# Antibody Fv design against a bacterial DUF6194 domain-containing protein

The target was a bacterial DUF6194 domain-containing protein (residues unprefixed): MAVFLRGVYESEESNLHGDSYFFYDPERKFPFATLLTSNAHDQASDLDRPGVFRLNIGVGSDTYHSMFGQQPPFPRDGGIVNTGHDFTALDQIMPHPVYAAMSWVCVLNPGEATLEAVKRLLAEAYELDVKKHAERKARGGS

Starting Fv (heavy chain H: and light chain L:, each numbered sequentially): VH: QVQLQESGPGLVAPSQSLSITCTVSGFLLAIHDMNWVRQPPGKGLEWLGMILLLGLAYYNSALKSRLSISKDNSKSQVFLKMNSLHTDDTARYYCARTDGTAMAYWGQGTTLTVSS VL: DIVLTQSPASLSASVGETVTITCRASGNVKKYLAWYQQKQGKSPQLLVYYASKLADGVPSRFSGSGSGTQYSLKINSLQPEDFGSYYCQHLGNSSATFGGGTKLEIK

This is the structural model for those sequences.
């Protein structure tokens, strides 16, 4: 939890209230995880239910593959990925309903079943963002 | 202060390509979806495409083969490229930020004239 | 793709009158429908989002309503500054579309 509070930005917009974005990068350019509390970004998980939130995590392609197999293509025409999951289910790690092609996963209201796995996925996503930041800094150096 | 400002070439010949840049300030580009919209002289608004916060782009189906939207969060810039320009592409081109289910912030727009 | 049919295309009304502009969607847009005002030579300005929620700073004489495929923008007690063009818009997850517009002229 302490590692994941670095670079947290909470939205100040009234129609985005309660959303959190997690960064390694102090300039907050590349989030490694997001926490969404409404249907403002997508409607796949029915986030307008009181007390329901979705934690989204950008994991590595090998980790995604070990959990779910081959990444699906991006959804066509603004739909959601066809992986057979109930994207409204709580405390279940699933592919991200939009960004699974980028190896993003999600979980609604993580609890006893998923919390330890979620901590490991968040730590991985953080380390990937650290690596990407270092790579961008090396290319942008002058 | 949320600001969006489009910049582009102004005048381009038919069959050439368009490149327009939207430079933003006062917000984190990394956490917002962005849109491109155009308006031909005396006509209505036409949505061109969007780029979601993680970089996934979607396009108007009638124009998809000619459009490319990208961004650089480090530069706070969103890019529109359009190939194979026609005189019908003459319009004012806007970028706009999505806030939830609506485009709450718009740039002033930049005019493109496609003429021989 | 969703198609929005906006009516009327143009409308003349006097200051103090009440007008209603309609927007019909080709499919259920689940209240993900917005209204914009555009004055001559200016960028569009958001008036209403999620069918009925007023954007910050918009006068209460503007109101939106509707559900499913049928939506309306109502302007009570028209003021001189209300003339211009009005657009409905659906913003989905991967697409957006605008209605054809309504030009409101004040007599």
């Amino acid at each position: 939890m302490a590692v994941f509070l670095r670079g947290v930005y909470e939205s100040e917009e009234s129609n985005l209230h309660g959303d959190s974005y997690f960064f390694y990068d102090p300039e907050r350019k590349f989030p490694f995880a997001t926490l969404l509390t409404s249907n403002a970004h997508d409607q796949a998980s029915d986030l307008d239910r009181p007390g329901v939130f979705r934690l989204n995590i950008g994991v590595g392609s090998d980790t995604y593959h070990s959990m779910f197999g081959q990444q699906p293509p991006f959804p066509r025409d603004g739909g959601i990925v066809n992986t057979g999951h109930d994207f409204t289910a709580l405390d279940q790690i699933m592919p991200h309903p939009v960004y699974a092609a980028m190896s993003w996963v999600c979980v609604l209201n993580p609890g006893e079943a998923t919390l330890e796995a979620v901590k490991r996925l968040l730590a991985e996503a953080y380390e990937l963002d650290v690596k990407k930041h270092a790579e961008r800094k090396a290319r942008g150096g002058s | 202060q949320v600001q969006l400002q489009e910049s582009g070439p102004g005048l381009v010949a038919p069959s050439q390509s368009l490149s327009i840049t939207c430079t933003v300030s006062g917000f984190l580009l990394a956490i917002h979806d962005m849109n491109w919209v155009r308006q031909p002289p005396g006509k209505g608004l036409e949505w061109l495409g969007m780029i979601l916060l993680l970089g996934l782009a979607y396009y108007n189906s009638a124009l998809k083969s000619r459009l490319s939207i990208s961004k650089d969060n480090s530069k706070s810039q969103v890019f529109l490229k359009m190939n194979s320009l026609h005189t019908d592409d003459t319009a004012r081109y806007y970028c706009a930020r999505t806030d939830g289910t609506a485009m709450a912030y718009w740039g002033q727009g930049t005019t493109l004239t496609v003429s021989s | 793709d969703i198609v929005l049919t906006q009516s009327p295309a143009s409308l003349s009304a006097s200051v103090g009158e009440t007008v209603t502009i309609t927007c019909r969607a080709s499919g259920n847009v689940k209240k993900y429908l917005a209204w914009y005002q555009q004055k001559q030579g200016k960028s569009p300005q958001l008036l209403v989002y999620y069918a009925s929620k007023l954007a910050d700073g918009v006068p209460s004489r503007f109101s939106g309503s509707g559900s499913g495929t049928q939506y309306s923008l109502k302007i009570n007690s028209l003021q001189p500054e209300d003339f211009g063009s009005y657009y409905c818009q659906h913003l989905g997850n991967s697409s957006a579309t605008f209605g054809g517009g309504t030009k409101l002229e004040i007599k």

All structures and changes in binding described here were predicted by computation, and none was measured.

## Trial 1: H:L28I

H:L28I altered a CDR-H1 leucine that lay against target Y9 and R28. The replacement was predicted to be deleterious and was dropped. Isoleucine kept R28 but lost Y9, perhaps because branching nearer the backbone fitted this surface less well.

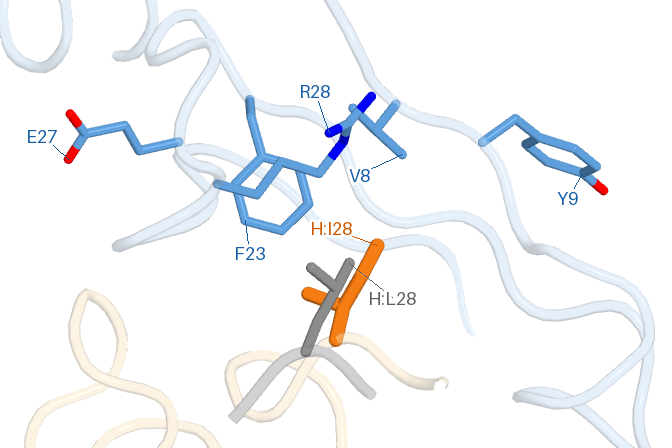
H:L28I near target Y9, F23 and R28, with the old side chain gray, the new one orange and target residues blue. The close-ups each come from a single predicted structure, whose polar contacts are dashed; some don't hold up in repeat predictions, and the text doesn't count them.

## Trial 2: H:I31T

H:I31T put a small polar residue where isoleucine had touched target Y9 and Y21. The predicted effect was neutral, so the parent sequence stood. Threonine retained Y21 alone, and the Fv shifted, with H:G100 gaining a backbone hydrogen bond to target A40 and H:L52 leaving Y99. Gains and losses may have cancelled.

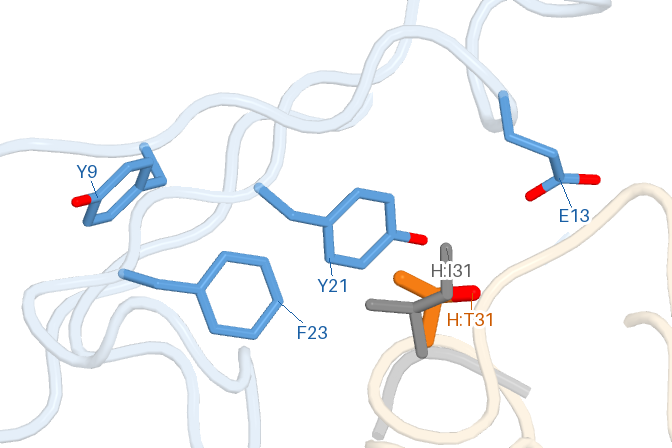
H:I31T beside target Y9 and Y21.

## Trial 3: L:Y32F

L:Y32F removed the hydroxyl from a CDR-L1 tyrosine resting on target Q43. Predicted to be strongly deleterious, it was rejected. The complex could no longer be modelled reliably, so a polar role for the hydroxyl was plausible but unproven.

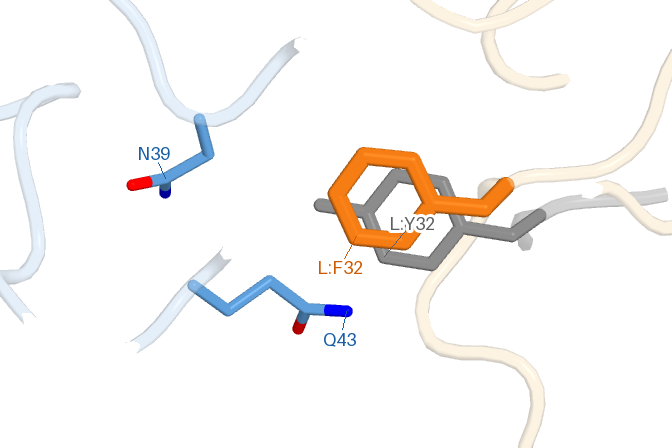
L:Y32F with target N39 and Q43.

## Trial 4: L:S95R

L:S95R lengthened a CDR-L3 serine that had no consistent target contact. It was predicted to be strongly beneficial and entered the parent sequence. Arginine only grazed target D77, while L:N93 moved from target D42 to G79. A better fit against this loop was possible, but these modest changes did not explain so large a gain.

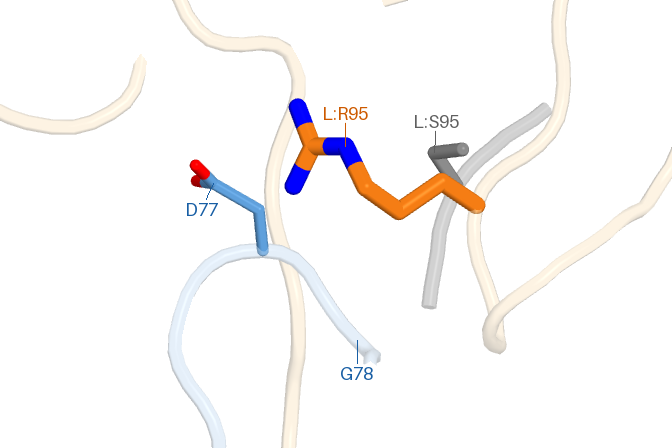
L:S95R near target D77 and G78.

## Trial 5: L:R95Q

L:R95Q took the charge from the residue grazing target D77. The prediction was neutral, and arginine stayed. Glutamine brushed D77 similarly, although H:L54 lost target M102. The advantage over serine therefore seemed to owe more to a long polar side chain than to charge.

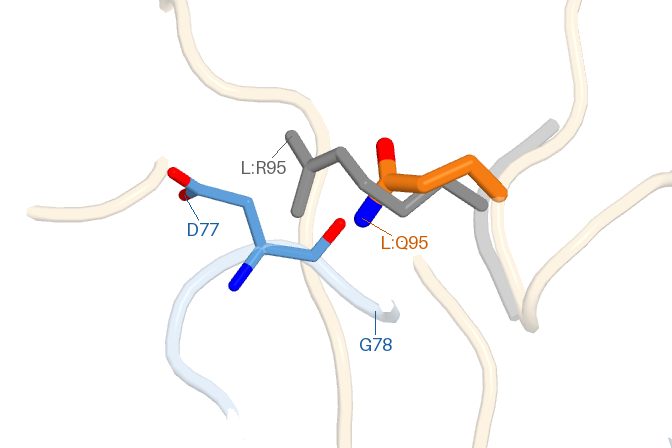
L:R95Q near target D77 and G78.

## Trial 6: H:L53R

H:L53R introduced a charge in CDR-H2, where the parent sequence's leucine contacted target H41. This was predicted to be highly deleterious, and leucine was kept. No dependable binding arrangement emerged. A long cation may have been hard to accommodate among the nearby target rings.

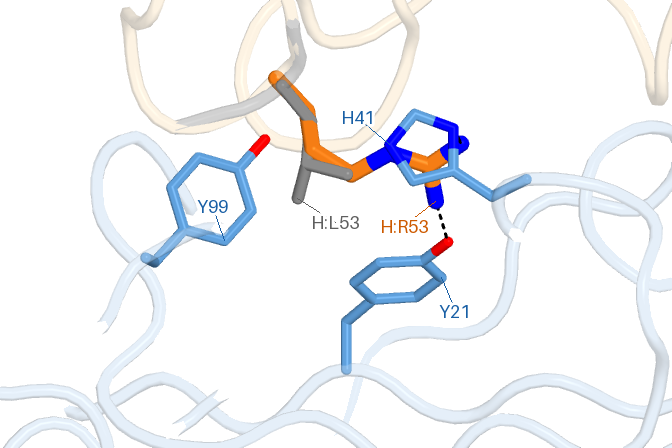
H:L53R with target Y21, H41 and Y99.

## Trial 7: H:L52W

H:L52W enlarged a leucine that sat against the target loop residue Y99. The replacement was discarded after a strongly deleterious prediction. Placement of the Fv became uncertain, leaving no contacts to interpret, though the indole may simply have been too bulky.

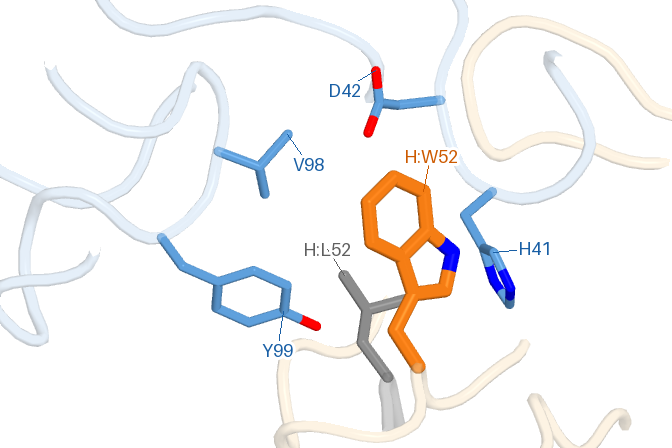
H:L52W beside target H41, V98 and Y99.

## Trial 8: H:L54F

H:L54F placed a ring where leucine had nestled among target P31, Y99, M102 and W104. It was predicted to be severely deleterious and was not kept. Phenylalanine lost M102, and elsewhere H:D33 gained a hydrogen bond to target H41 while L:N93 left G79. Losing M102 had been tolerated in trial 5, so a poor steric fit seemed the likelier cause.

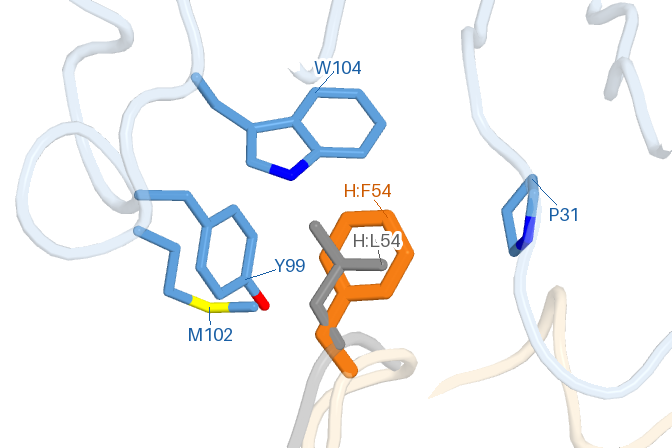
H:L54F among target P31, Y99, M102 and W104.

## Trial 9: H:L56P

H:L56P exchanged a CDR-H2 leucine touching target F74 and Y99 for proline. The prediction was beneficial, and the replacement was carried forward. Proline held both aromatic partners and may have stiffened the loop in a useful shape. Elsewhere, H:A30 reached target F23 and H:Y105 hydrogen-bonded to E13, although H:D99 approached that like-charged glutamate and H:L53 left target H41.

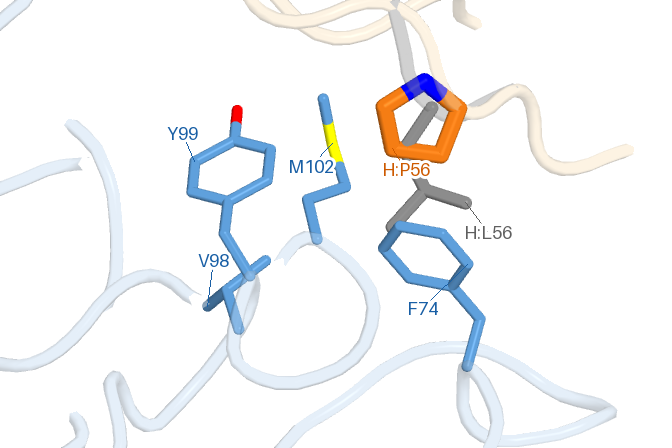
H:L56P near target F74, Y99 and M102.

## Trial 10: H:A30S

H:A30S added a hydroxyl to an alanine lying against target F23 and K29. With a neutral prediction, the parent sequence was unchanged. Serine kept K29 and hydrogen-bonded to the target R28 backbone, but lost F23, while H:L28 lost Y9. The polar gain probably just offset the lost packing.

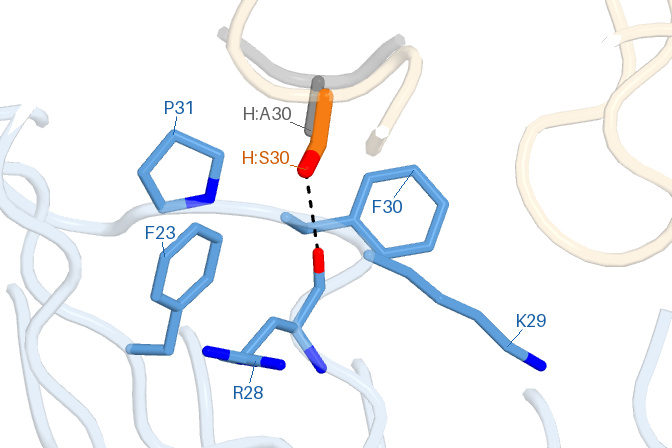
H:A30S with target F23, R28 and K29.

## Trial 11: H:G100R

H:G100R gave a side chain to a CDR-H3 glycine that skimmed target N15, L16 and A40. Predicted to be beneficial, it joined the parent sequence. Arginine hydrogen-bonded to target H17. H:H32 replaced H:Y105 as a hydrogen-bond partner of target E13, H:K64 formed a salt bridge with D77, and H:T101 met A40, while CDR-H1 released Y9. The benefit may have come from this wider adjustment.

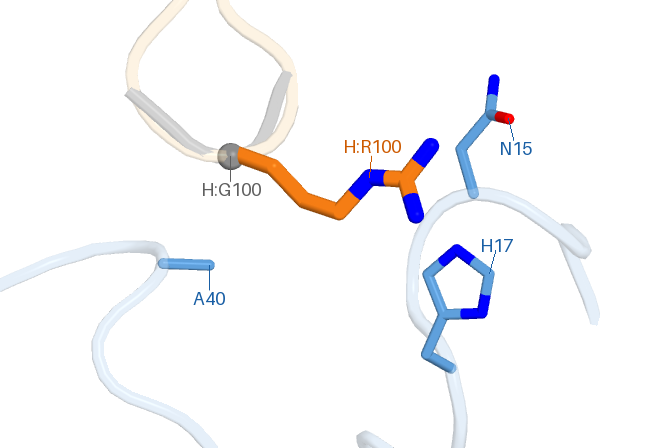
H:G100R near target N15, H17 and A40.

## Trial 12: H:L52S

H:L52S shrank the leucine on target Y99 to a small polar residue. The predicted effect was strongly deleterious, and leucine remained. Serine scarcely reached Y99, and the Fv moved, separating H:L54 from target P31 and H:A30 from K29 despite new contacts elsewhere. Together with the tryptophan result, this suggested a need for a medium-sized hydrophobic residue.

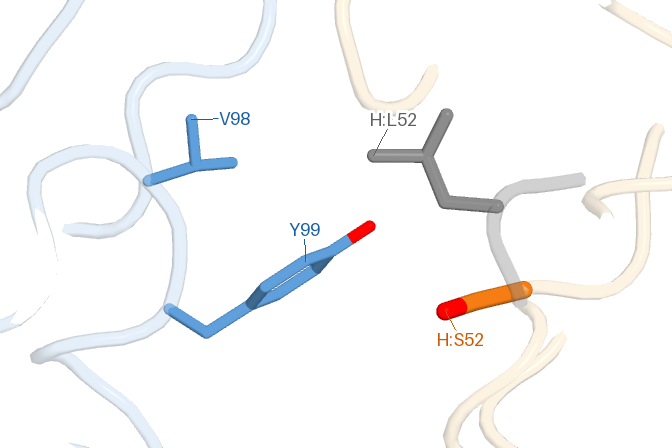
H:L52S beside target V98 and Y99.

## Trial 13: H:R100N

H:R100N substituted a short amide for the arginine bonded to target H17. It was predicted to be neutral and was not adopted. Asparagine made only faint contact with target A40, and both the H17 bond and the H:K64 salt bridge disappeared. Neither thus seemed essential, and replacing a flexible glycine may have mattered more.

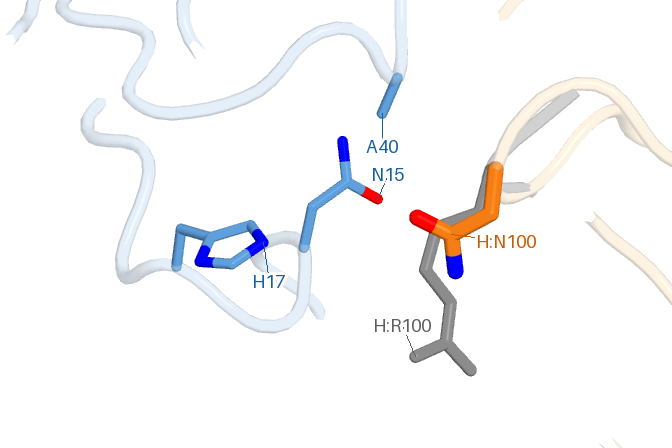
H:R100N near target N15, H17 and A40.

## Trial 14: L:R95P

L:R95P put proline in place of the arginine that by then rested on target D77. The prediction was deleterious, so arginine was retained. Proline still touched D77, but L:D1 came near that like charge, the H:K64 salt bridge broke, and L:N93 slid from target G79 to I80. Proline's constrained backbone may have distorted CDR-L3 in a way glutamine had not.

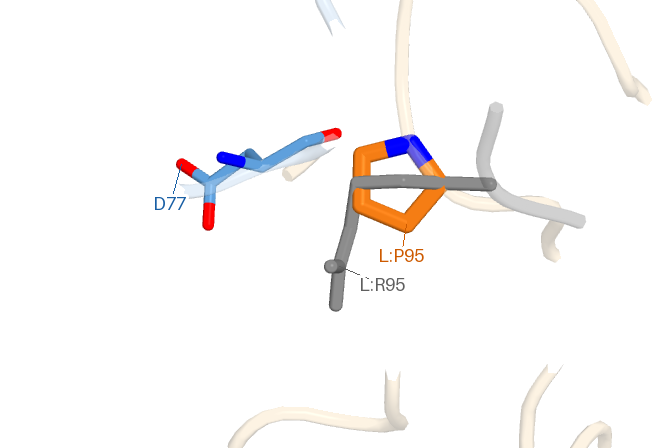
L:R95P beside target D77.

## Trial 15: H:L54V

H:L54V shortened the leucine contacting target P31, Y99, M102 and W104. This replacement was predicted to be highly deleterious and was set aside. Valine lost P31 and the Fv repositioned, pulling H:L52 off target Y99 and H:P56 off F74 and Y99. Since larger and smaller hydrophobic residues both fared badly, the site appeared to select for leucine's shape.

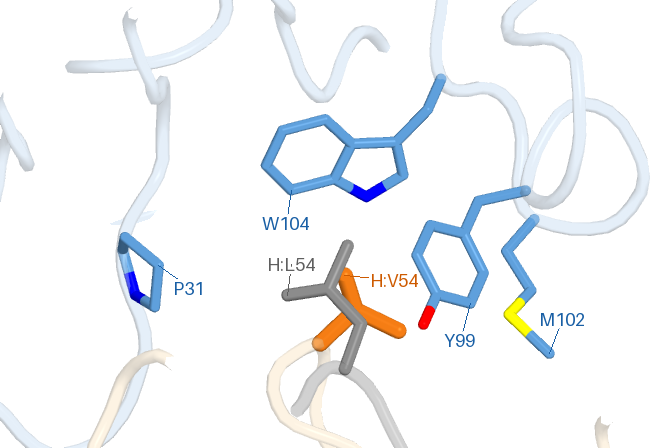
H:L54V among target P31, Y99, M102 and W104.

## Trial 16: H:D33E

H:D33E extended a CDR-H1 aspartate at the fringe of target H41 and Y99. A neutral prediction left the parent sequence in place. Glutamate lay against H41 and hydrogen-bonded to it, and CDR-H2 gained contacts. Losses at target K29, D77 and A40 may have balanced these gains.

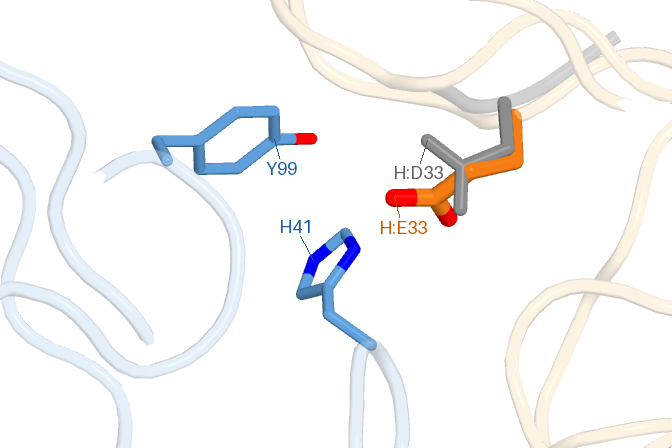
H:D33E with target H41 and Y99.

## Final design and target preferences

The best design combined L:S95R, H:L56P and H:G100R. It was predicted to bind far better than the start, with a confidently modelled interface.

Final sequence: VH: QVQLQESGPGLVAPSQSLSITCTVSGFLLAIHDMNWVRQPPGKGLEWLGMILLLGPAYYNSALKSRLSISKDNSKSQVFLKMNSLHTDDTARYYCARTDRTAMAYWGQGTTLTVSS VL: DIVLTQSPASLSASVGETVTITCRASGNVKKYLAWYQQKQGKSPQLLVYYASKLADGVPSRFSGSGSGTQYSLKINSLQPEDFGSYYCQHLGNSRATFGGGTKLEIK

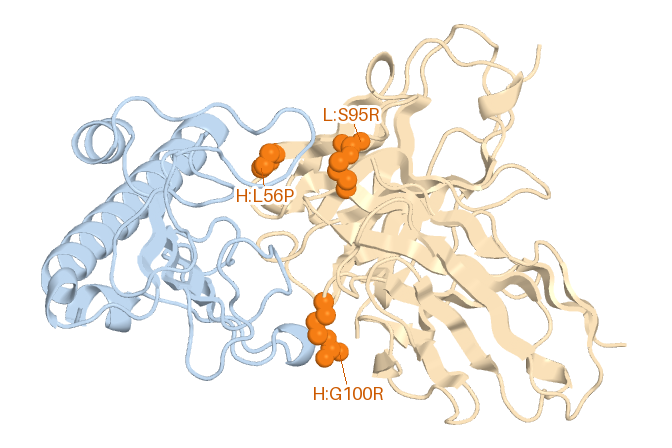
The final complex, with the target pale blue, the binder pale orange and the side chains changed from the start as orange spheres.

The predictions favored a closely fitted, nonpolar CDR-H2: leucine at H:52 against target Y99, leucine at H:54 among P31, Y99, M102 and W104, and proline at H:56 against F74 and Y99. They also preferred leucine at H:28, beside target F23 and R28, and tyrosine at L:32, whose hydrogen bond to target N39 in the final model offered a reason to keep the hydroxyl.

Near target D77, a long polar residue was favored at L:95, and at H:100 arginine was preferred to glycine, with asparagine doing about as well. Neither site appeared to require positive charge. The H:R97 salt bridge to target E13 and the H:N73 contact with K29 appeared in both starting and final models but went untested.

The predictions disfavored resizing H:52 or H:54, arginine at H:53, isoleucine at H:28, phenylalanine at L:32 and proline at L:95. Extra hydrogen bonds from H:30 or H:33 came with lost contacts and brought no predicted gain.